Target, acetoacetyl-CoA synthetase from Araneidae: MKDCVVVSQYNKEMDERVILFVKMLPGHTLTDEVKERIKKIIEHHLTHEHVPNITMETPDIPYNLNGKKLNGIVKKLINKKPLQNADTVINPSSLEFFRNVDLGEF

Starting minibinder: QDPEDALEEAEERMLEEIMDAFRRALRRLRREIREGSGLSEEEREELEFLMSIFFSFMEYYEERRRRRRRRRSQ

This is the structural model for those sequences.
């Protein structure tokens, strides 16, 4: 695992689900075993209430010039909201995954 | 005290406690990596993975707290 980002997604009724997006190291995949390990780590250090509703692999995460993860942009994309300041993203190809990802209905 | 205000204060305190718990966990993990000369490469990668998760949760809760404060000031 190389990096991750945690964001909320909302449905039409304003219910919230929490998504953990994980960028794996080359040659590694986000298996069910790894997802279960992430869940147990969160439960051990916090409570089960903080376990993300969905844990999903992403090919990349958007960053700015200072190397800051742009979780606000990820959140807007998965919620189908317009972006502001997208020109600050140093790796704009990372955005297409989040623009197109299908997380299912809830 | 107004019950609605009491609920908002309890949620703010809960968010701060969550962030403090993540900060403490991050300090412990950084120390283990620095002092863990006997760690295997797999164990070290797992600890760095944990640090990434906790840092990402801290960023999530910090942003959630900032949005609540902006809403109240409006």
């Amino acid at each position: 695992m190389k990096d991750c980002v945690v964001v909320s997604q909302y449905n039409k009724e304003m219910d919230e689900r929490v998504i953990l997006f994980v960028k794996m190291l080359p040659g590694h995949t986000l298996t069910d075993e790894v997802k279960e390990r992430i869940k147990k780590i969160i439960e051990h250090h916090l409570t089960h209430e903080h376990v993300p509703n969905i844990t999903m692999e992403t090919p990349d995460i958007p960053y700015n010039l200072n190397g800051k993860k742009l979780n606000g942009i990820v959140k807007k994309l998965i919620n189908k909201k317009p972006l502001q300041n997208a020109d600050t993203v140093i790796n704009p190809s990372s955005l297409e995954f989040f623009r197109n990802v299908d997380l299912g209905e809830f | 005290q107004d019950p609605e205000d009491a609920l908002e204060e309890a949620e703010e305190r809960m968010l701060e406690e969550i962030m403090d718990a993540f900060r403490r966990a991050l300090r412990r993990l950084r120390r283990e990596i620095r002092e863990g000369s006997g760690l295997s490469e797999e164990e070290r990668e797992e600890l760095e993975f944990l640090m990434s998760i906790f840092f990402s949760f801290m960023e999530y809760y910090e942003e959630r707290r900032r949005r609540r404060r902006r809403r109240r000031s409006q």

All structures and outcomes here were computed, and none was confirmed by experiment.

The first variant, Ile53Pro, replaced an isoleucine in the binder's second helix that rested against the target's Cys4 and Ile38. The edit was computed to be unfavorable relative to the starting design, which remained the reference. No reliable bound arrangement emerged. Proline lacks the backbone NH that a helix needs, so it probably distorted the helix while also removing a hydrophobic contact.

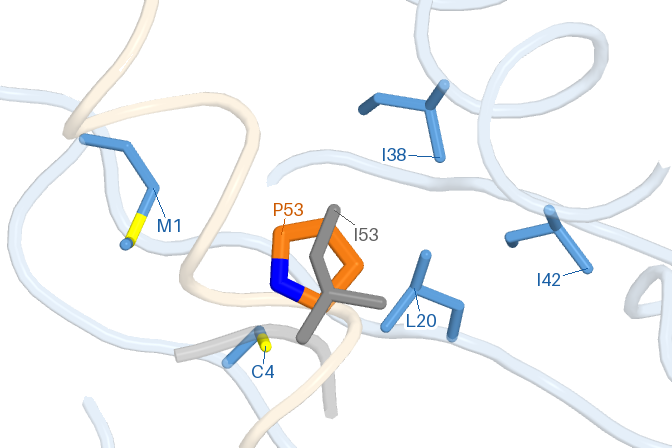
Ile53Pro near target Met1, Cys4, Ile38 and Ile42, with the old side chain gray, the new one orange and target residues blue. Here and below, any dashes link polar atoms that lie close in one sampled model; the text follows the consensus of the predictions, so the two can differ.

Phe54Asp changed the neighboring binder residue, whose ring lay against target Ile41 and His45. This too was computed to be unfavorable, and the binder's placement became uncertain. Aspartate is short and costly to remove from water, which likely made it a poor cover for this largely nonpolar face of a target helix.

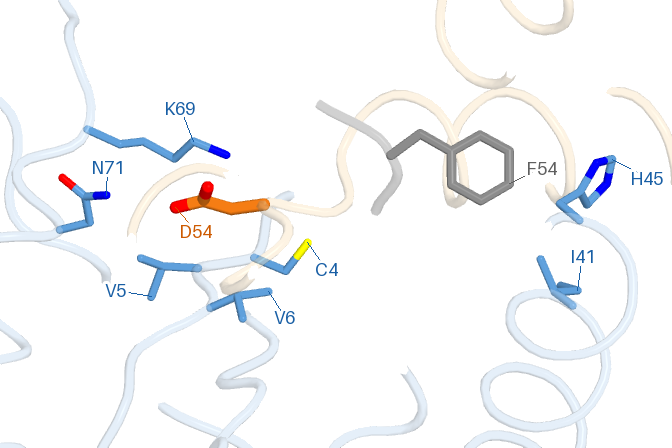
Phe54Asp, overlaid on the reference pose, with target residues including Ile41 and His45.

Farther along the second helix, Glu63Lys reversed the charge of a residue that hydrogen-bonded to target Asn71. The computed effect was unfavorable, with no dependable pose to inspect. The target carries Lys68, Lys69 and Lys75 around Asn71, so an added positive charge may have been repelled.

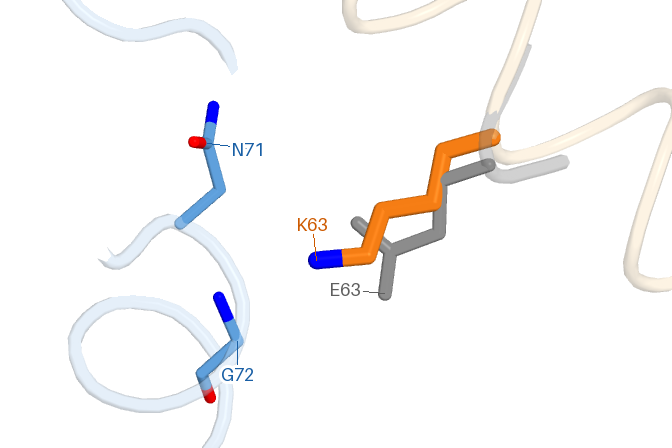
Glu63Lys beside target Asn71 and Gly72.

In the binder's first helix, Phe22Tyr added a hydroxyl to a ring that touched target Leu46. It was computed to be favorable, and this variant became the reference. Tyrosine touched the same leucine and gained no new partner, so the contacts did not explain the improvement.

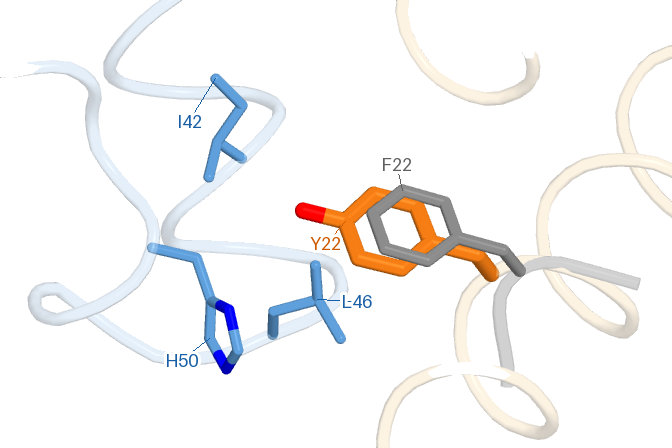
Phe22Tyr with target Ile42, Leu46 and His50.

Ser56Met enlarged a second-helix serine that sat against target Cys4 and hydrogen-bonded both to its backbone and to target Lys69. The edit was computed to be unfavorable and was dropped. The binder could no longer be placed with confidence. Methionine cannot reproduce the hydroxyl's hydrogen bonds, and it was probably too bulky for such a close approach to the target strand.

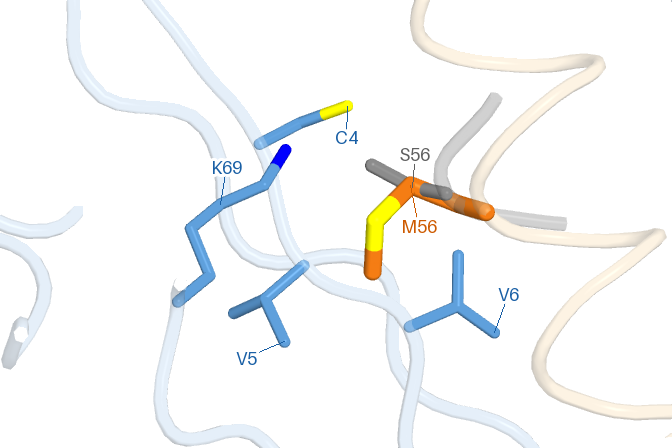
Ser56Met next to target Cys4, Val5, Val6 and Lys69.

Phe57Leu exchanged the next binder residue, which contacted target Val6, Ile42 and Pro52, for a smaller hydrophobic one. The computed result was neutral, leaving the reference in place. Leucine kept Val6 and Ile42 but lost Pro52, while binder Tyr60 picked up target Val18. An aromatic ring seemed dispensable here as long as nonpolar packing remained.

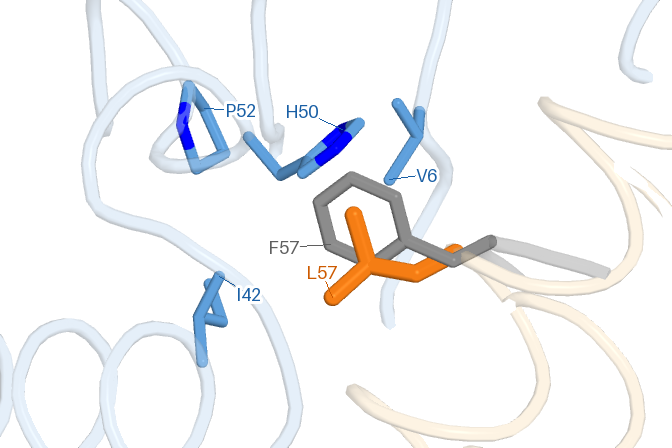
Phe57Leu among target Val6, Ile42, His50 and Pro52.

Phe49Tyr added a hydroxyl to a second-helix ring that, in the reference, nestled against target Val22, Val34 and Ile38. This variant was computed to be unfavorable and was set aside. Tyrosine retained Val22 and Ile38 but traded Val34 for target Lys2. The hydroxyl may have been poorly accommodated among nonpolar side chains, shifting the ring.

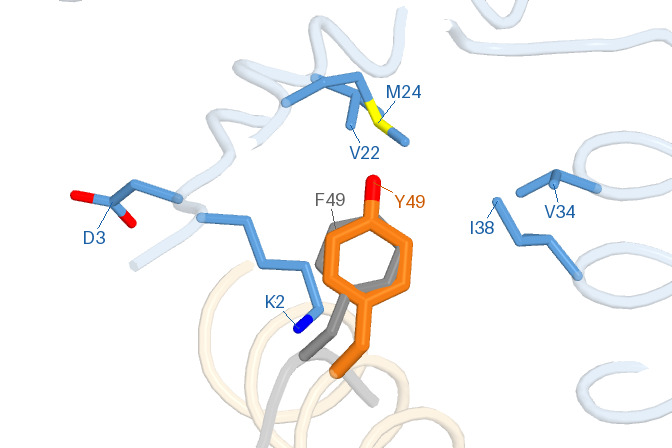
Phe49Tyr with target Lys2, Val22, Val34 and Ile38.

Ile18Gln put a polar side chain in the first helix, where isoleucine leaned on target His50. It was computed to make little difference and was not kept. Glutamine formed a hydrogen bond to the same histidine, which plausibly offset the lost packing.

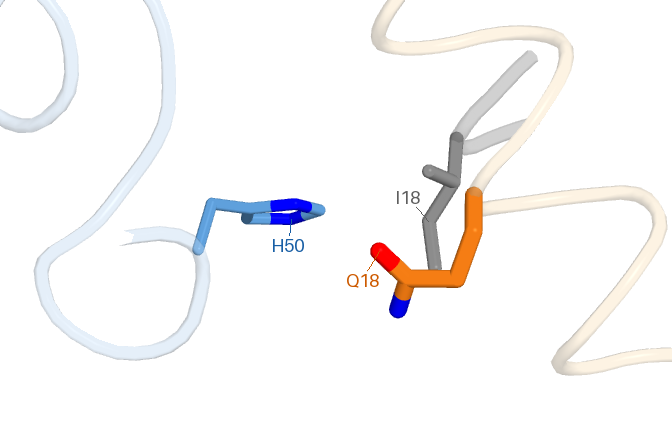
Ile18Gln beside target His50.

Tyr60Gln replaced a second-helix tyrosine that lay over target Val6 and Val7 and hydrogen-bonded to target Ser8 and Glu16. The computation was unfavorable, so tyrosine stayed. The variant had no well-defined pose. Glutamine can form hydrogen bonds, but it likely could not replace the broad ring covering the target strand.

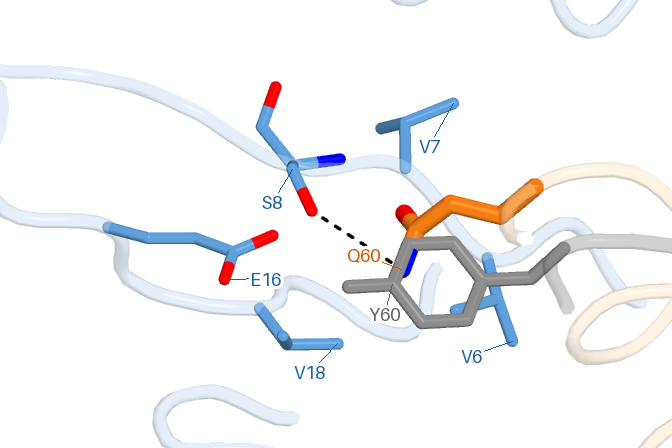
Tyr60Gln near target Val6, Val7, Ser8 and Glu16.

Ser52Ile changed a second-helix serine that only grazed target Cys4. Computed to be favorable, the edit joined Phe22Tyr in the reference. Isoleucine reached target Met1 and Asp3, suggesting that the larger side chain extended the packing onto the start of the target chain, a surface serine had left mostly unused.

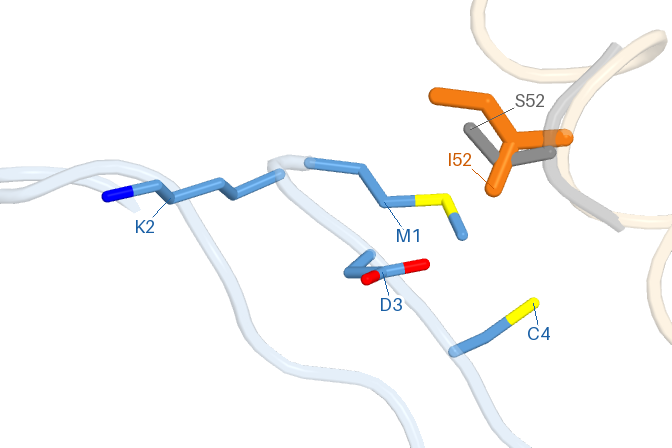
Ser52Ile alongside target Met1, Lys2, Asp3 and Cys4.

Tyr60Phe removed just the hydroxyl from the binder's tyrosine, which now contacted target Val6, Val7, Ser8 and Val18 and hydrogen-bonded to Ser8 and Glu16. The effect was computed to be neutral, and the reference kept tyrosine. Phenylalanine held on to the valines without the hydrogen bonds, and binder Ser56 lost its packing against target Cys4. In this background, the ring apparently supplied most of the position's value.

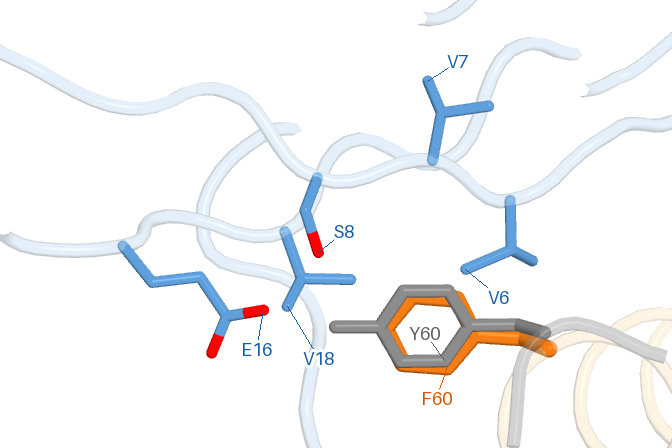
Tyr60Phe with target Val6, Val7, Ser8, Glu16 and Val18.

Leu50Thr placed a smaller, more polar residue in the second helix, where leucine met target Ile41. It was computed to be strongly favorable and was carried into the reference. Threonine still met Ile41, but the first helix changed its contacts. Binder Met14 gained target Leu46 and His50, and binder Ile18 moved from His50 to Leu46. Binder Tyr22 left Leu46, and binder Arg28 lost a hydrogen bond to target His45. The smaller side chain may have let the helices settle differently on the target, with the benefit arising away from the edit.

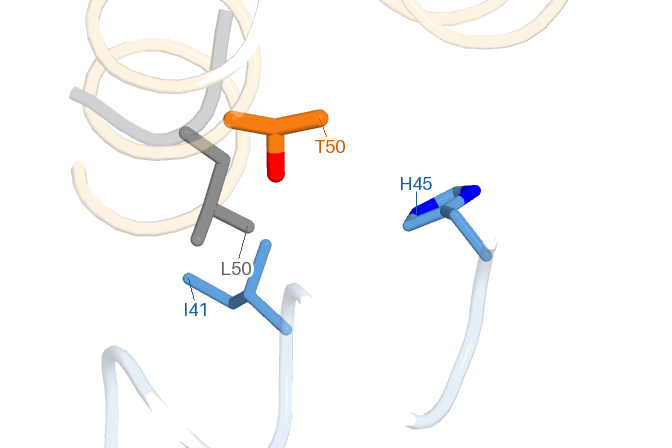
Leu50Thr near target Ile41 and His45.

Glu45Gln neutralized a second-helix glutamate that formed a salt bridge with target Arg37. The computed outcome was unfavorable, and glutamate was retained. Glutamine found no lasting partner. The first helix also slipped back toward its earlier contacts: binder Met14 lost target Leu46 and His50, binder Ile18 returned from Leu46 to His50, and binder Tyr22 regained Leu46 and hydrogen-bonded to His50. The salt bridge probably helped hold the newer arrangement.

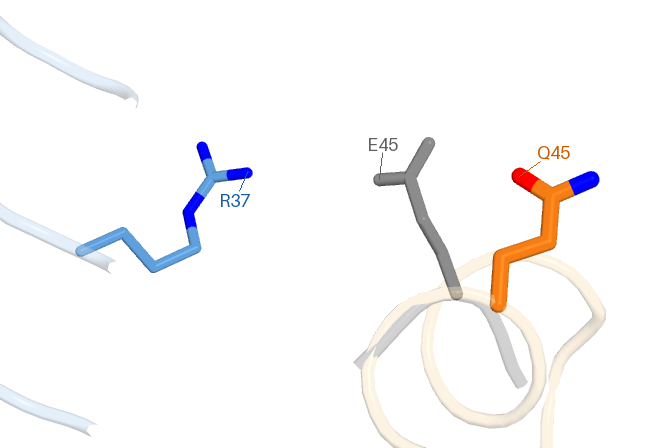
Glu45Gln beside target Arg37.

Tyr60Phe was then tried on the reference containing Thr50, where the tyrosine covered target Val6 and Val7 and hydrogen-bonded to target Ser8. This time it was computed to be strongly unfavorable and was discarded. Phenylalanine kept both valines and added target Val18, but the bond to Ser8 disappeared. So did binder Met14's contact with target Leu46 and the backbone hydrogen bond between binder Glu59 and target Asn71. The hydroxyl seemed to matter more in the rearranged interface, a reminder that an edit tolerated in one background can be costly in another.

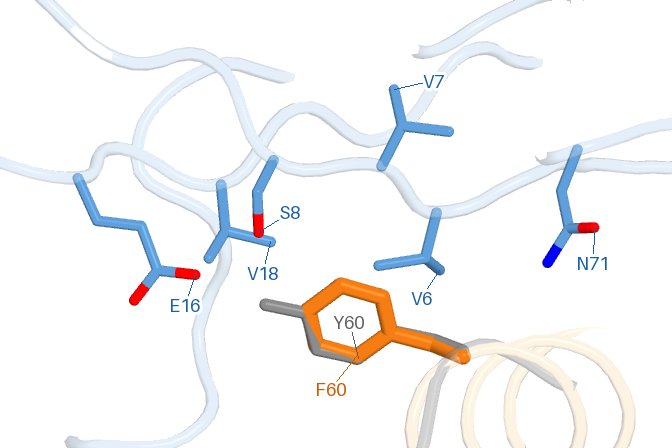
Tyr60Phe with target Val6, Val7, Ser8, Val18 and Asn71.

Phe55Trp enlarged a second-helix ring that only brushed target Lys69. The variant was computed to be highly unfavorable, so the reference stood. Tryptophan made equally faint contact, while packing was lost between binder Ala21 and target His45, binder Glu46 and target Ile41, and binder Phe54 and target Ile42. Its bulk may have disturbed the seating of the helices indirectly.

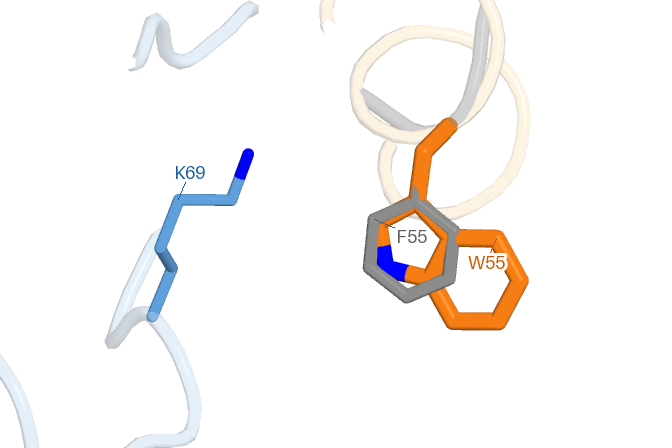
Phe55Trp near target Lys69.

Phe49Leu shortened the binder side chain that by now rested on target Met1, Arg37 and Ile41. It was computed to be about neutral and was not adopted. Leucine kept Met1 and Ile41 but not Arg37, and binder Met14 lost target Leu46. Together with the earlier tyrosine variant, this suggested that nonpolar character mattered more here than a ring, although the backgrounds differed.

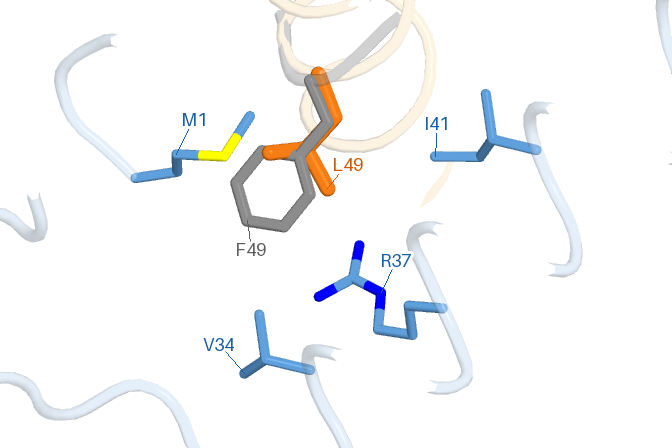
Phe49Leu among target Met1, Val34, Arg37 and Ile41.

The best design overall carried Phe22Tyr + Leu50Thr + Ser52Ile. It was computed to be far more favorable than the start, and its interface was predicted with confidence.

Final sequence: QDPEDALEEAEERMLEEIMDAYRRALRRLRREIREGSGLSEEEREELEFTMIIFFSFMEYYEERRRRRRRRRSQ

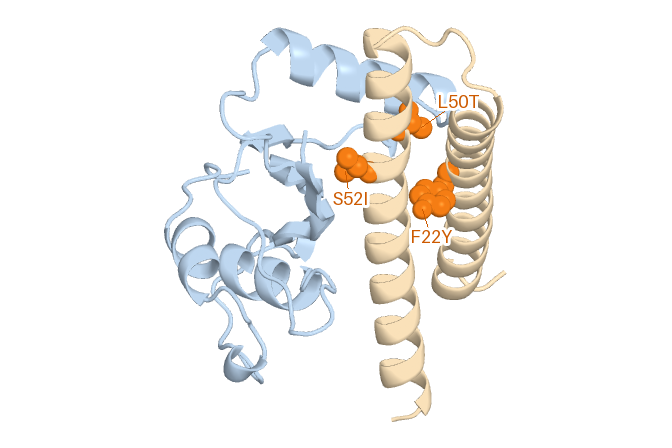
The whole final complex, with the target pale blue, the binder pale orange and the side chains of Tyr22, Thr50 and Ile52 as orange spheres.

For this target, the predictions favored a binder whose second helix laid nonpolar side chains across target Met1, Val6, Ile38, Ile41 and Ile42. Binder Ile53 and Phe54 lay at the center of that surface, positions 49 and 57 accepted phenylalanine or leucine, and Ile52 extended its edge. Position 50 did much better with threonine than with leucine. In the first helix, Met14 and Ile18 covered target Leu46, and tyrosine was preferred at position 22 when tested, for no evident reason.

Around this core, the predictions favored specific polar partners: a small serine at binder position 56 for the target's Cys4 backbone and Lys69, glutamate at 45 for target Arg37, and tyrosine at 60, with its ring on target Val6 and Val7 and a hydrogen bond to Ser8. The binder changes to avoid were proline at 53, aspartate at 54, tyrosine at 49, extra bulk at 55 or 56, lysine at 63 near the target's own lysines, loss of the charge at 45, and loss of the ring at 60 or, once Thr50 was present, its hydroxyl.